Engineer: The target is a DUF402 domain-containing protein from Vibrio: MEINKPERKRERWDTHSFYRTTHHLHLTVSGVGGNMIDVLLVECENGKWFIEDSIGDLLDERVFQPLSKDFIEPKFYDDLNIAEKTACEVAAEHLKVSFHDIYPYFEEE

The starting minibinder is: EIRIRPRTPIMRDPVTGKPFRNIKIRIRFRDIRIIIYIMIPVENPGEYRIVIKIRIGDERFEFDIIVR

This is the structural model for those sequences.
Amino acid sequence: MEINKPERKRERWDTHSFYRTTHHLHLTVSGVGGNMIDVLLVECENGKWFIEDSIGDLLDERVFQPLSKDFIEPKFYDDLNIAEKTACEVAAEHLKVSFHDIYPYFEEE
Amino acid sequence: EIRIRPRTPIMRDPVTGKPFRNIKIRIRFRDIRIIIYIMIPVENPGEYRIVIKIRIGDERFEFDIIVR
Repeated sequence: MEINKPERKRERWDTHSFYRTTHHLHLTVSGVGGNMIDVLLVECENGKWFIEDSIGDLLDERVFQPLSKDFIEPKFYDDLNIAEKTACEVAAEHLKVSFHDIYPYFEEE
Repeated sequence: EIRIRPRTPIMRDPVTGKPFRNIKIRIRFRDIRIIIYIMIPVENPGEYRIVIKIRIGDERFEFDIIVR
């Protein structure tokens, strides 16, 4: 399945228009002592999802870094459940807690 | 585009189980990203924590402040 992209060069901050995104879910993961990580779960027109960390908390190949100096295209996931689980796994590794001890909080735009 | 969306959910420390209110402010404009967490313990609201994360292009700054 092809990701729908415009025929123009990507600006760092223009990812959502560039990948024609349709849905954004903010995921906040709470860790020990109130340490928190925010990521964005992003749905594209073709139904694929990616995990976005624009603030730069999660340096990991599974998570898209839109403001990175060297552009690396997002890893696309087949559905929200996969993207959510993956985001929680990466966050748990970063927070140095068991995946089973983290608690995800969702909010929508 | 500048977007400010404060939120005040009750969250819990996953280890201690202690609840806190989390006021979150997000700003997104071009290559600038700011997120501010204001974390207020439900059981002791006289002491709170502010975390400020700032990204400007390739540069990142973080501040972690306890207010008593």

Analyst: Every structure and binding outcome here comes from computation, not experiment.

Engineer: Rank isoleucine in place of the binder's Lys53, plus proline in place of Asp58, against the starting design, our reference.

Analyst: The reference is predicted to bind far more strongly. Its Lys53 forms a salt bridge with target Asp57, hydrogen-bonds to the Met36 backbone and rests on Ile55, while its Asp58 touches target Lys69. The mutant has no reliable pose, and either substitution could be responsible.

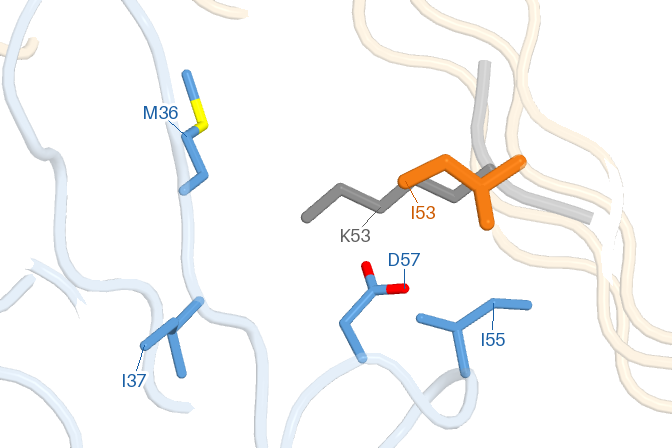
Isoleucine in place of Lys53 near target Met36, Ile55 and Asp57, with old side chains gray, new ones orange and target residues blue. Only one of the repeated predictions is pictured each time, with dashes for its possible hydrogen bonds; the text follows the consensus of the predictions, so the two can differ.

Engineer: Would I regret ordering lysine in place of Arg49?

Analyst: Not really; predicted binding is about unchanged. Arginine hydrogen-bonds to target Asn35 and the Gly33 backbone, which lysine only grazes. Keeping a long, positive side chain may be enough.

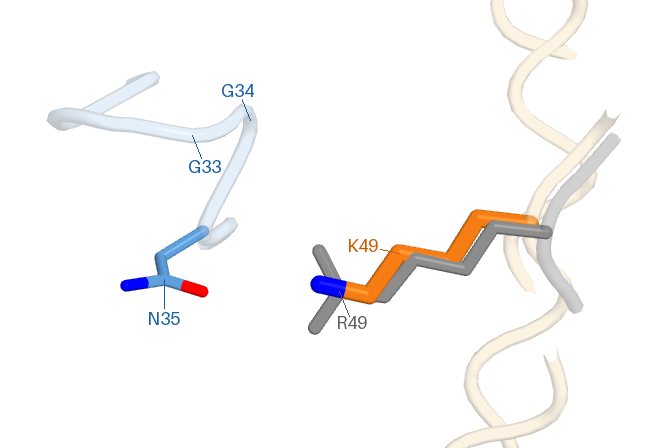
Lysine in place of Arg49, with target Gly33 and Asn35.

Engineer: How does alanine in place of Lys53, alone, change binding?

Analyst: It sharply erodes predicted binding, leaving no trustworthy pose. Like isoleucine, alanine can neither pair with target Asp57 nor donate a side-chain hydrogen bond to Met36, so the lysine's amine probably anchors this strand.

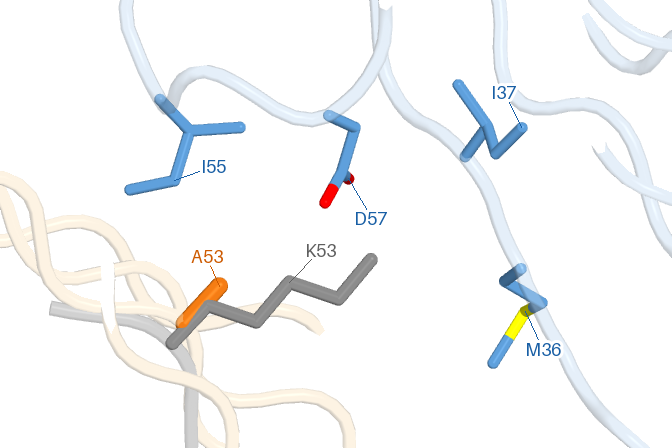
Alanine in place of Lys53, laid onto the earlier pose, with target Met36 and Asp57.

Engineer: Would glutamine in place of Arg3 be preferred over the reference?

Analyst: No; neither is expected to bind better. A salt bridge to target Glu109 gives way to a glancing contact with His26. That bridge, at the target's very end, seems dispensable.

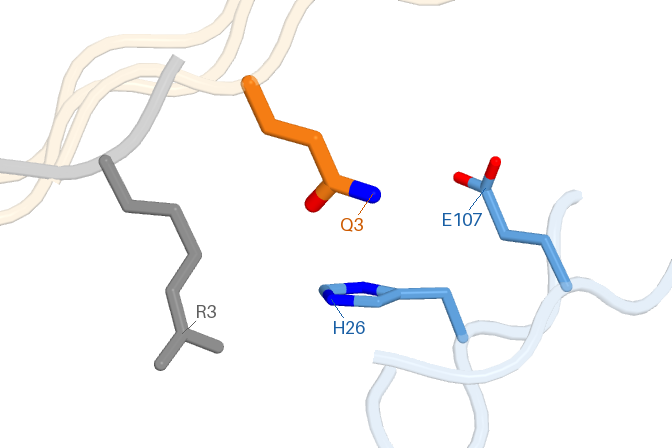
Glutamine in place of Arg3 near target His26 and Glu107, with the old binder laid onto the new pose.

Engineer: What consequence does glycine in place of Pro14 have?

Analyst: Little, in the prediction. This loop proline lies against target Ser30 and Gly31. Glycine makes a backbone hydrogen bond with Gly31 instead, perhaps an even trade.

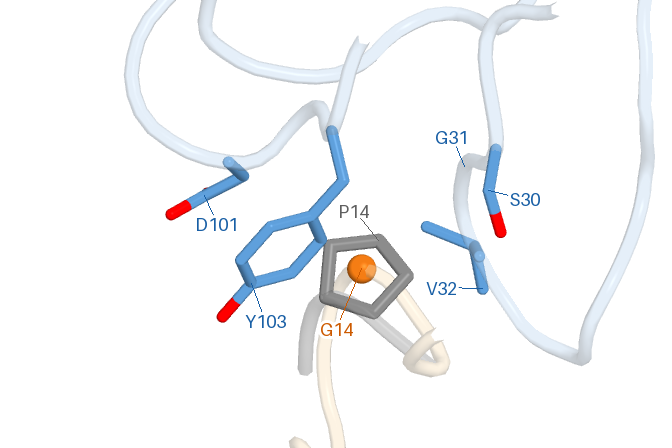
Glycine in place of Pro14, with target Ser30 and Gly31.

Engineer: Which binds more strongly, the reference or the mutant with arginine in place of Pro9?

Analyst: The mutant, by prediction, so it becomes the reference. Proline in this first strand has no lasting target contact. Arginine lies against target Tyr105 and hydrogen-bonds to the Phe106 backbone, apparently benefiting from both its reach and its polar tip.

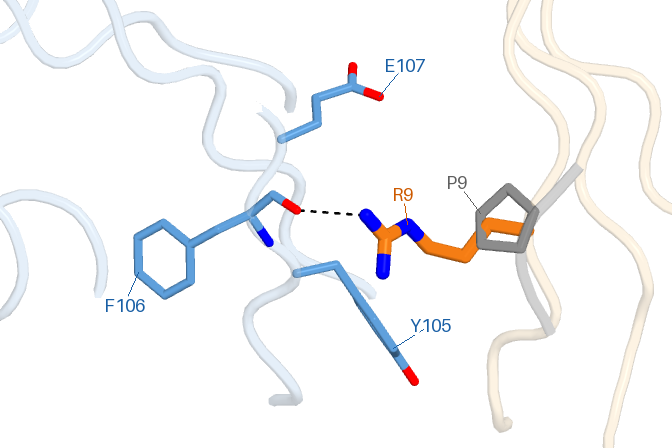
Arginine in place of Pro9, with target Tyr105 and Phe106.

Engineer: Is serine in place of Met11 an order I'd regret?

Analyst: Probably; modelled binding gets worse. Methionine nestles against target Met36 and Tyr105, and serine hardly reaches them. Binder Arg9, Arg12 and Arg26 also lose hydrogen bonds, suggesting that this hydrophobic contact steadies its surroundings.

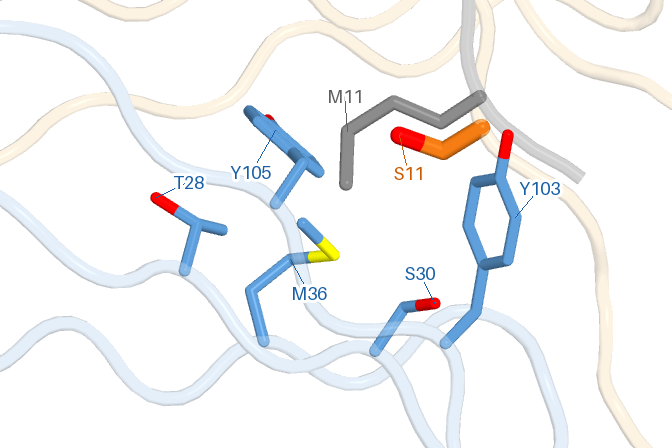
Serine in place of Met11, with target Met36 and Tyr105.

Engineer: Briefly, what does tryptophan in place of Phe20 do?

Analyst: It boosts predicted binding, and we carry it forward. The larger ring keeps the contact with target Met36 and extends to Gly34, where the lack of a side chain likely leaves room. Binder Pro14 and Val15 also gain contacts with target Ile102 and Asp101, respectively.

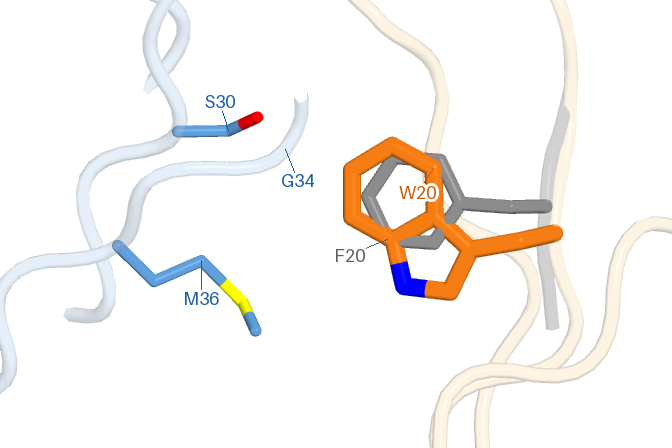
Tryptophan in place of Phe20, with target Gly34 and Met36.

Engineer: Would you prefer leucine in place of Ile10, with glutamate in place of Arg28?

Analyst: No; the mutant and reference are computed to bind about equally. Either side chain at binder position 10 just brushes target Tyr105. Arg28 only skims target His16, and glutamate has no steady partner, so there seems little to lose.

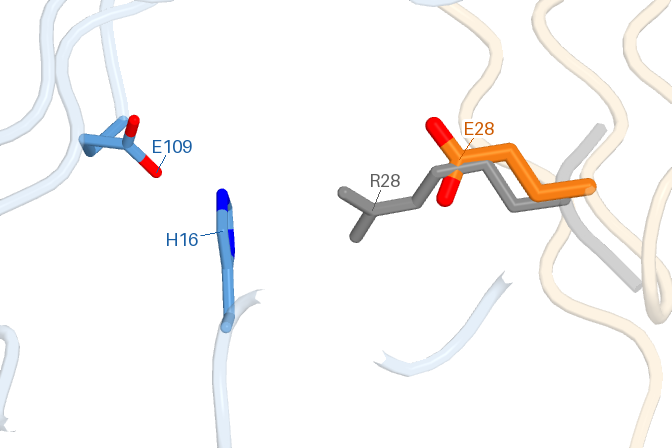
Glutamate in place of Arg28, with target His16 and Glu109.

Engineer: What follows from leucine in place of both Asn22 and Met39?

Analyst: Predicted binding becomes weaker. Binder position 22 still contacts target Met36, but position 39 loses it, keeping only Gly34. Binder Arg9 and Arg12 also lose hydrogen bonds. This mutant alone can't separate the substitutions.

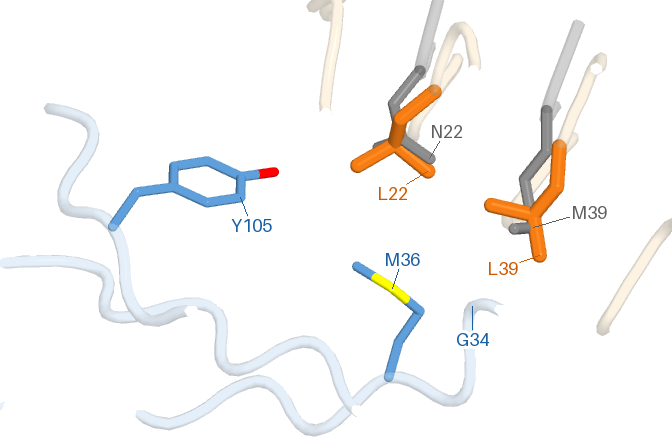
Leucine in place of Asn22 and Met39, with target Gly34 and Met36.

Engineer: Rank glutamate in place of Arg28, plus leucine in place of Met39, against the reference.

Analyst: The reference is predicted to bind more strongly. The glutamate now approaches the like-charged target Glu109. Leucine retains target Gly34 and Met36, but binder Trp20 loses Gly34. Since the glutamate was tolerated earlier and Leu39 recurs in weaker mutants, I suspect branched leucine fits less well than flexible methionine.

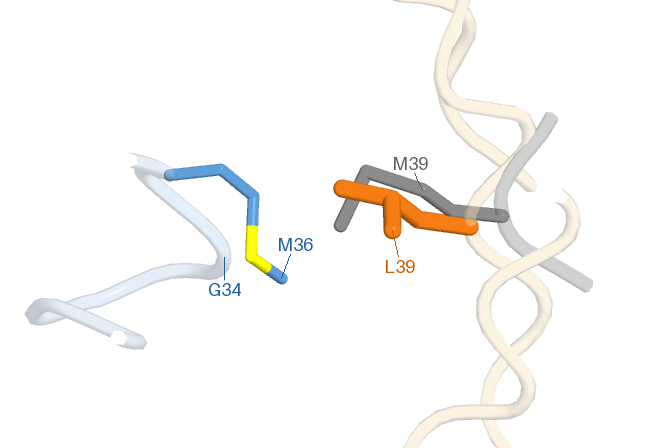
Leucine in place of Met39, with target Gly34 and Met36.

Engineer: Would I regret isoleucine in place of Pro6, with leucine in place of Asn22?

Analyst: No, predicted binding improves, making this the reference. Binder position 6 has no steady target contact either way, though isoleucine generally suits a strand better. Leucine, like asparagine, meets target Met36, plausibly as a better hydrophobic match. Binder Arg9 shifts its hydrogen bond to target Tyr103, and binder Met11 trades Met36 for Tyr103. Neither substitution can take sole credit.

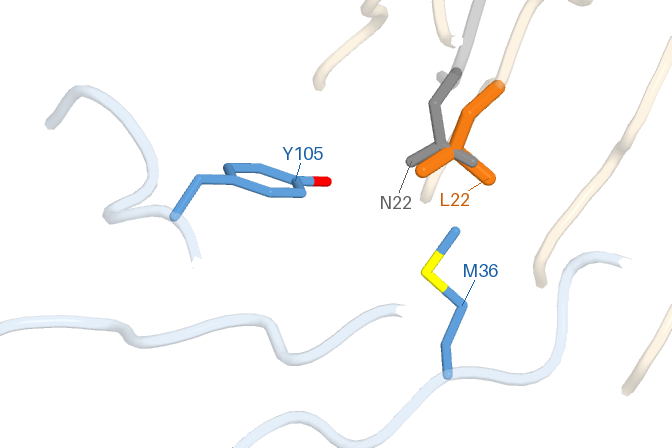
Leucine in place of Asn22, with target Met36 and Tyr105.

Engineer: How does methionine in place of Tyr37 affect binding?

Analyst: It severely erodes computed binding. Tyrosine, in the third strand, lies against target Met36 and Asp38 and hydrogen-bonds to the latter. Methionine keeps only Met36, so hydrophobic contact alone appears insufficient.

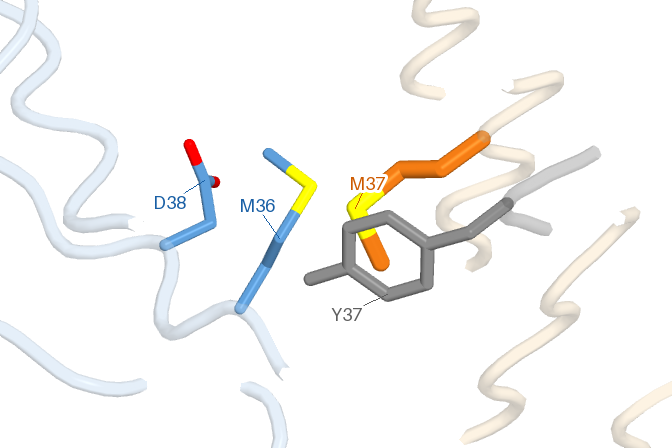
Methionine in place of Tyr37, with target Met36 and Asp38.

Engineer: Is aspartate in place of Arg55, with phenylalanine in place of Arg60, preferable?

Analyst: No, the reference is expected to bind far better. Binder position 55 keeps target Ile55 but loses its packing and backbone hydrogen bond with Leu67. Phenylalanine still touches the target but gives up Arg60's salt bridge to Asp57 and hydrogen bonds to the Ile55 and Gly56 backbone. This acidic loop probably favors positive donors, though each substitution's share is unknown.

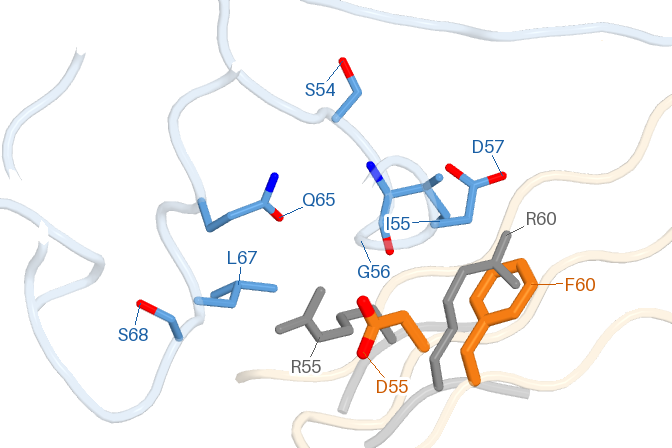
Aspartate in place of Arg55 and phenylalanine in place of Arg60, with target Ile55, Gly56, Asp57 and Leu67.

Engineer: What is the consequence of glutamine in place of Arg28, with phenylalanine in place of Tyr37?

Analyst: Modelled binding becomes much weaker. Glutamine drops the hydrogen bond that Arg28 now makes to the target's Trp13 backbone. Phenylalanine, lacking the hydroxyl, keeps target Met36 but loses Asp38, just as methionine does, which makes it my main suspect.

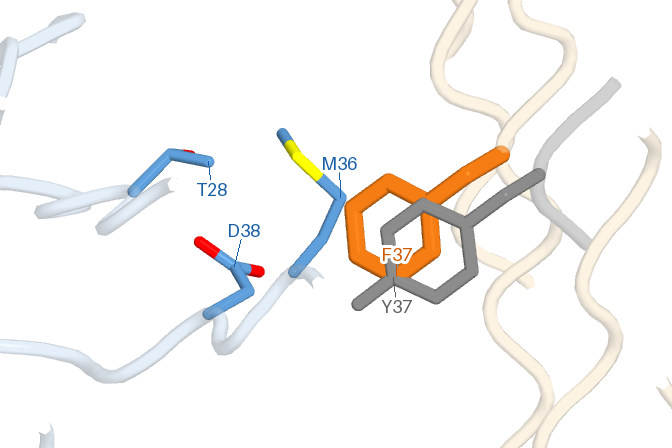
Phenylalanine in place of Tyr37, with target Met36 and Asp38.

Engineer: How does leucine in place of Arg9 rank?

Analyst: The reference is predicted to bind more strongly. Leucine preserves the packing against target Tyr105 but cannot hydrogen-bond to Tyr103, suggesting that arginine's polar tip matters.

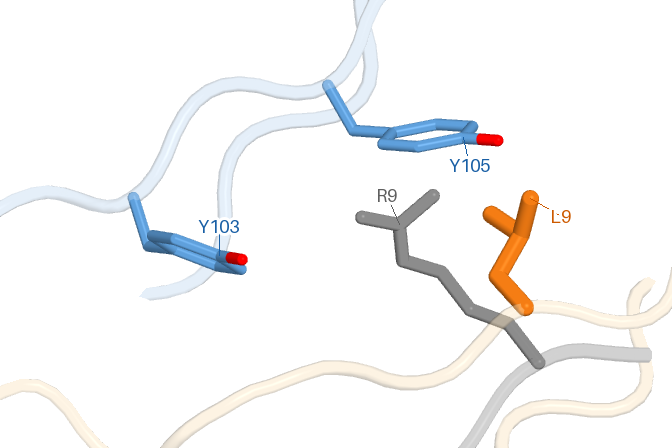
Leucine in place of Arg9, with target Tyr103 and Tyr105.

Engineer: Would I regret histidine in place of Lys24, with phenylalanine in place of Tyr37?

Analyst: Probably; predicted binding gets far worse. Histidine touches target Thr28 and hydrogen-bonds to Asp38, but forfeits lysine's salt bridges to Asp38 and Glu107. Phenylalanine again loses Asp38, so histidine's own cost is unclear.

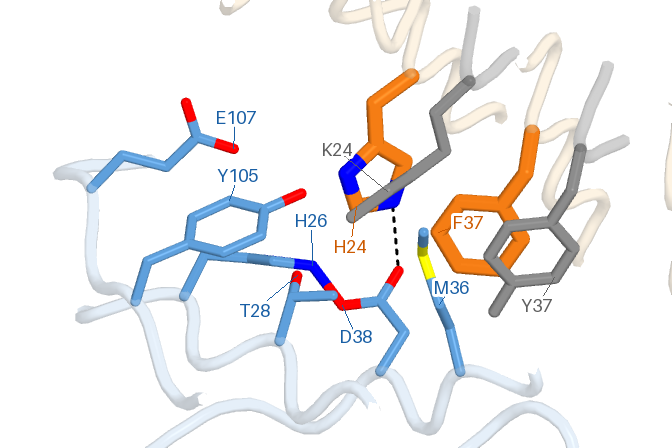
Histidine in place of Lys24 and phenylalanine in place of Tyr37, with target Thr28, Met36, Asp38 and Glu107.

Engineer: What does glutamine in place of Arg28 do by itself?

Analyst: It leaves predicted binding about as is. The hydrogen bond to target Trp13 goes, while binder Arg5 picks up target His26, Glu107 and Glu108. This points to the missing Tyr37 hydroxyl as the cause of the earlier pair's large drop.

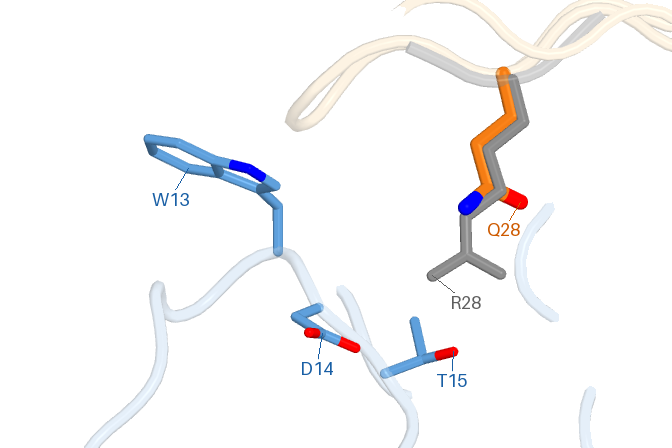
Glutamine in place of Arg28, with target Trp13.

Engineer: Would methionine in place of Ile34, with asparagine in place of Arg49, be preferred?

Analyst: No, the reference is computed to bind far better, and the mutant has no dependable pose. Ile34 only grazes target Ile55, whereas Arg49 hydrogen-bonds to target Gly33 and Asn35. As lysine was tolerated, asparagine may lack the needed length or charge, but methionine could also disturb the binder's fold.

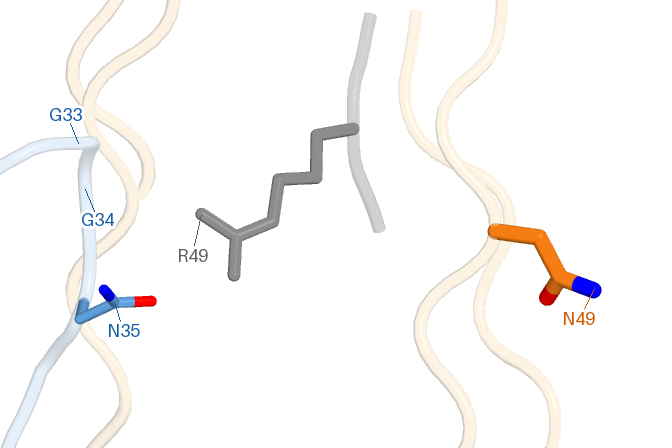
Asparagine in place of Arg49, laid onto the earlier pose, with target Gly33 and Asn35.

Engineer: Which design is best overall?

Analyst: The one carrying Ile6, Arg9, Trp20 and Leu22, predicted to bind far better than the start, with a confidently modelled interface: EIRIRIRTRIMRDPVTGKPWRLIKIRIRFRDIRIIIYIMIPVENPGEYRIVIKIRIGDERFEFDIIVR

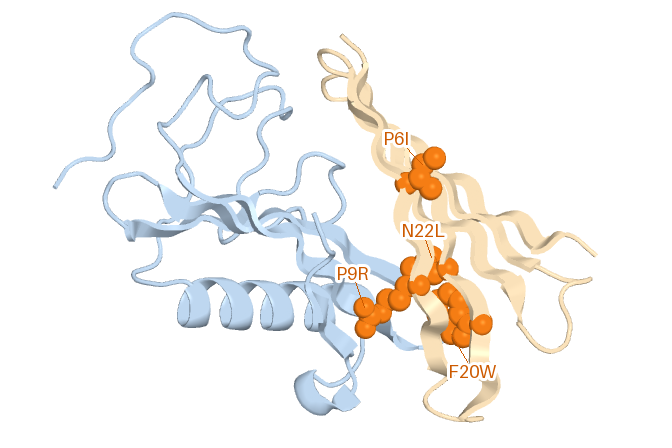
The final complex, with the target pale blue, the binder pale orange and side chains that differ from the start as orange spheres.

Engineer: What does this target want from a binder?

Analyst: The predictions favor hydrophobic cover over the target's Gly34, Met36, Tyr103 and Tyr105, bordered by polar partners for its acids and exposed backbone. On the binder, that means a bulky Trp20, a long nonpolar Met11 and probably Met39, with Leu22 supported only alongside Ile6.

The clearest polar needs are binder Lys53 for target Asp57 and Met36, the binder's Tyr37 hydroxyl for target Asp38, and binder Arg9 for the target's tyrosines. Binder Lys24, Arg55 and Arg60 look worth keeping, though each changes only in a pair, and position 49 accepts arginine or lysine. Binder positions 3, 10, 14 and 28 tolerate the substitutions tried.

The predictions argue against shrinking Met11, putting leucine at binder position 39, or replacing the polar anchors with purely hydrophobic side chains, even ones that still touch the target.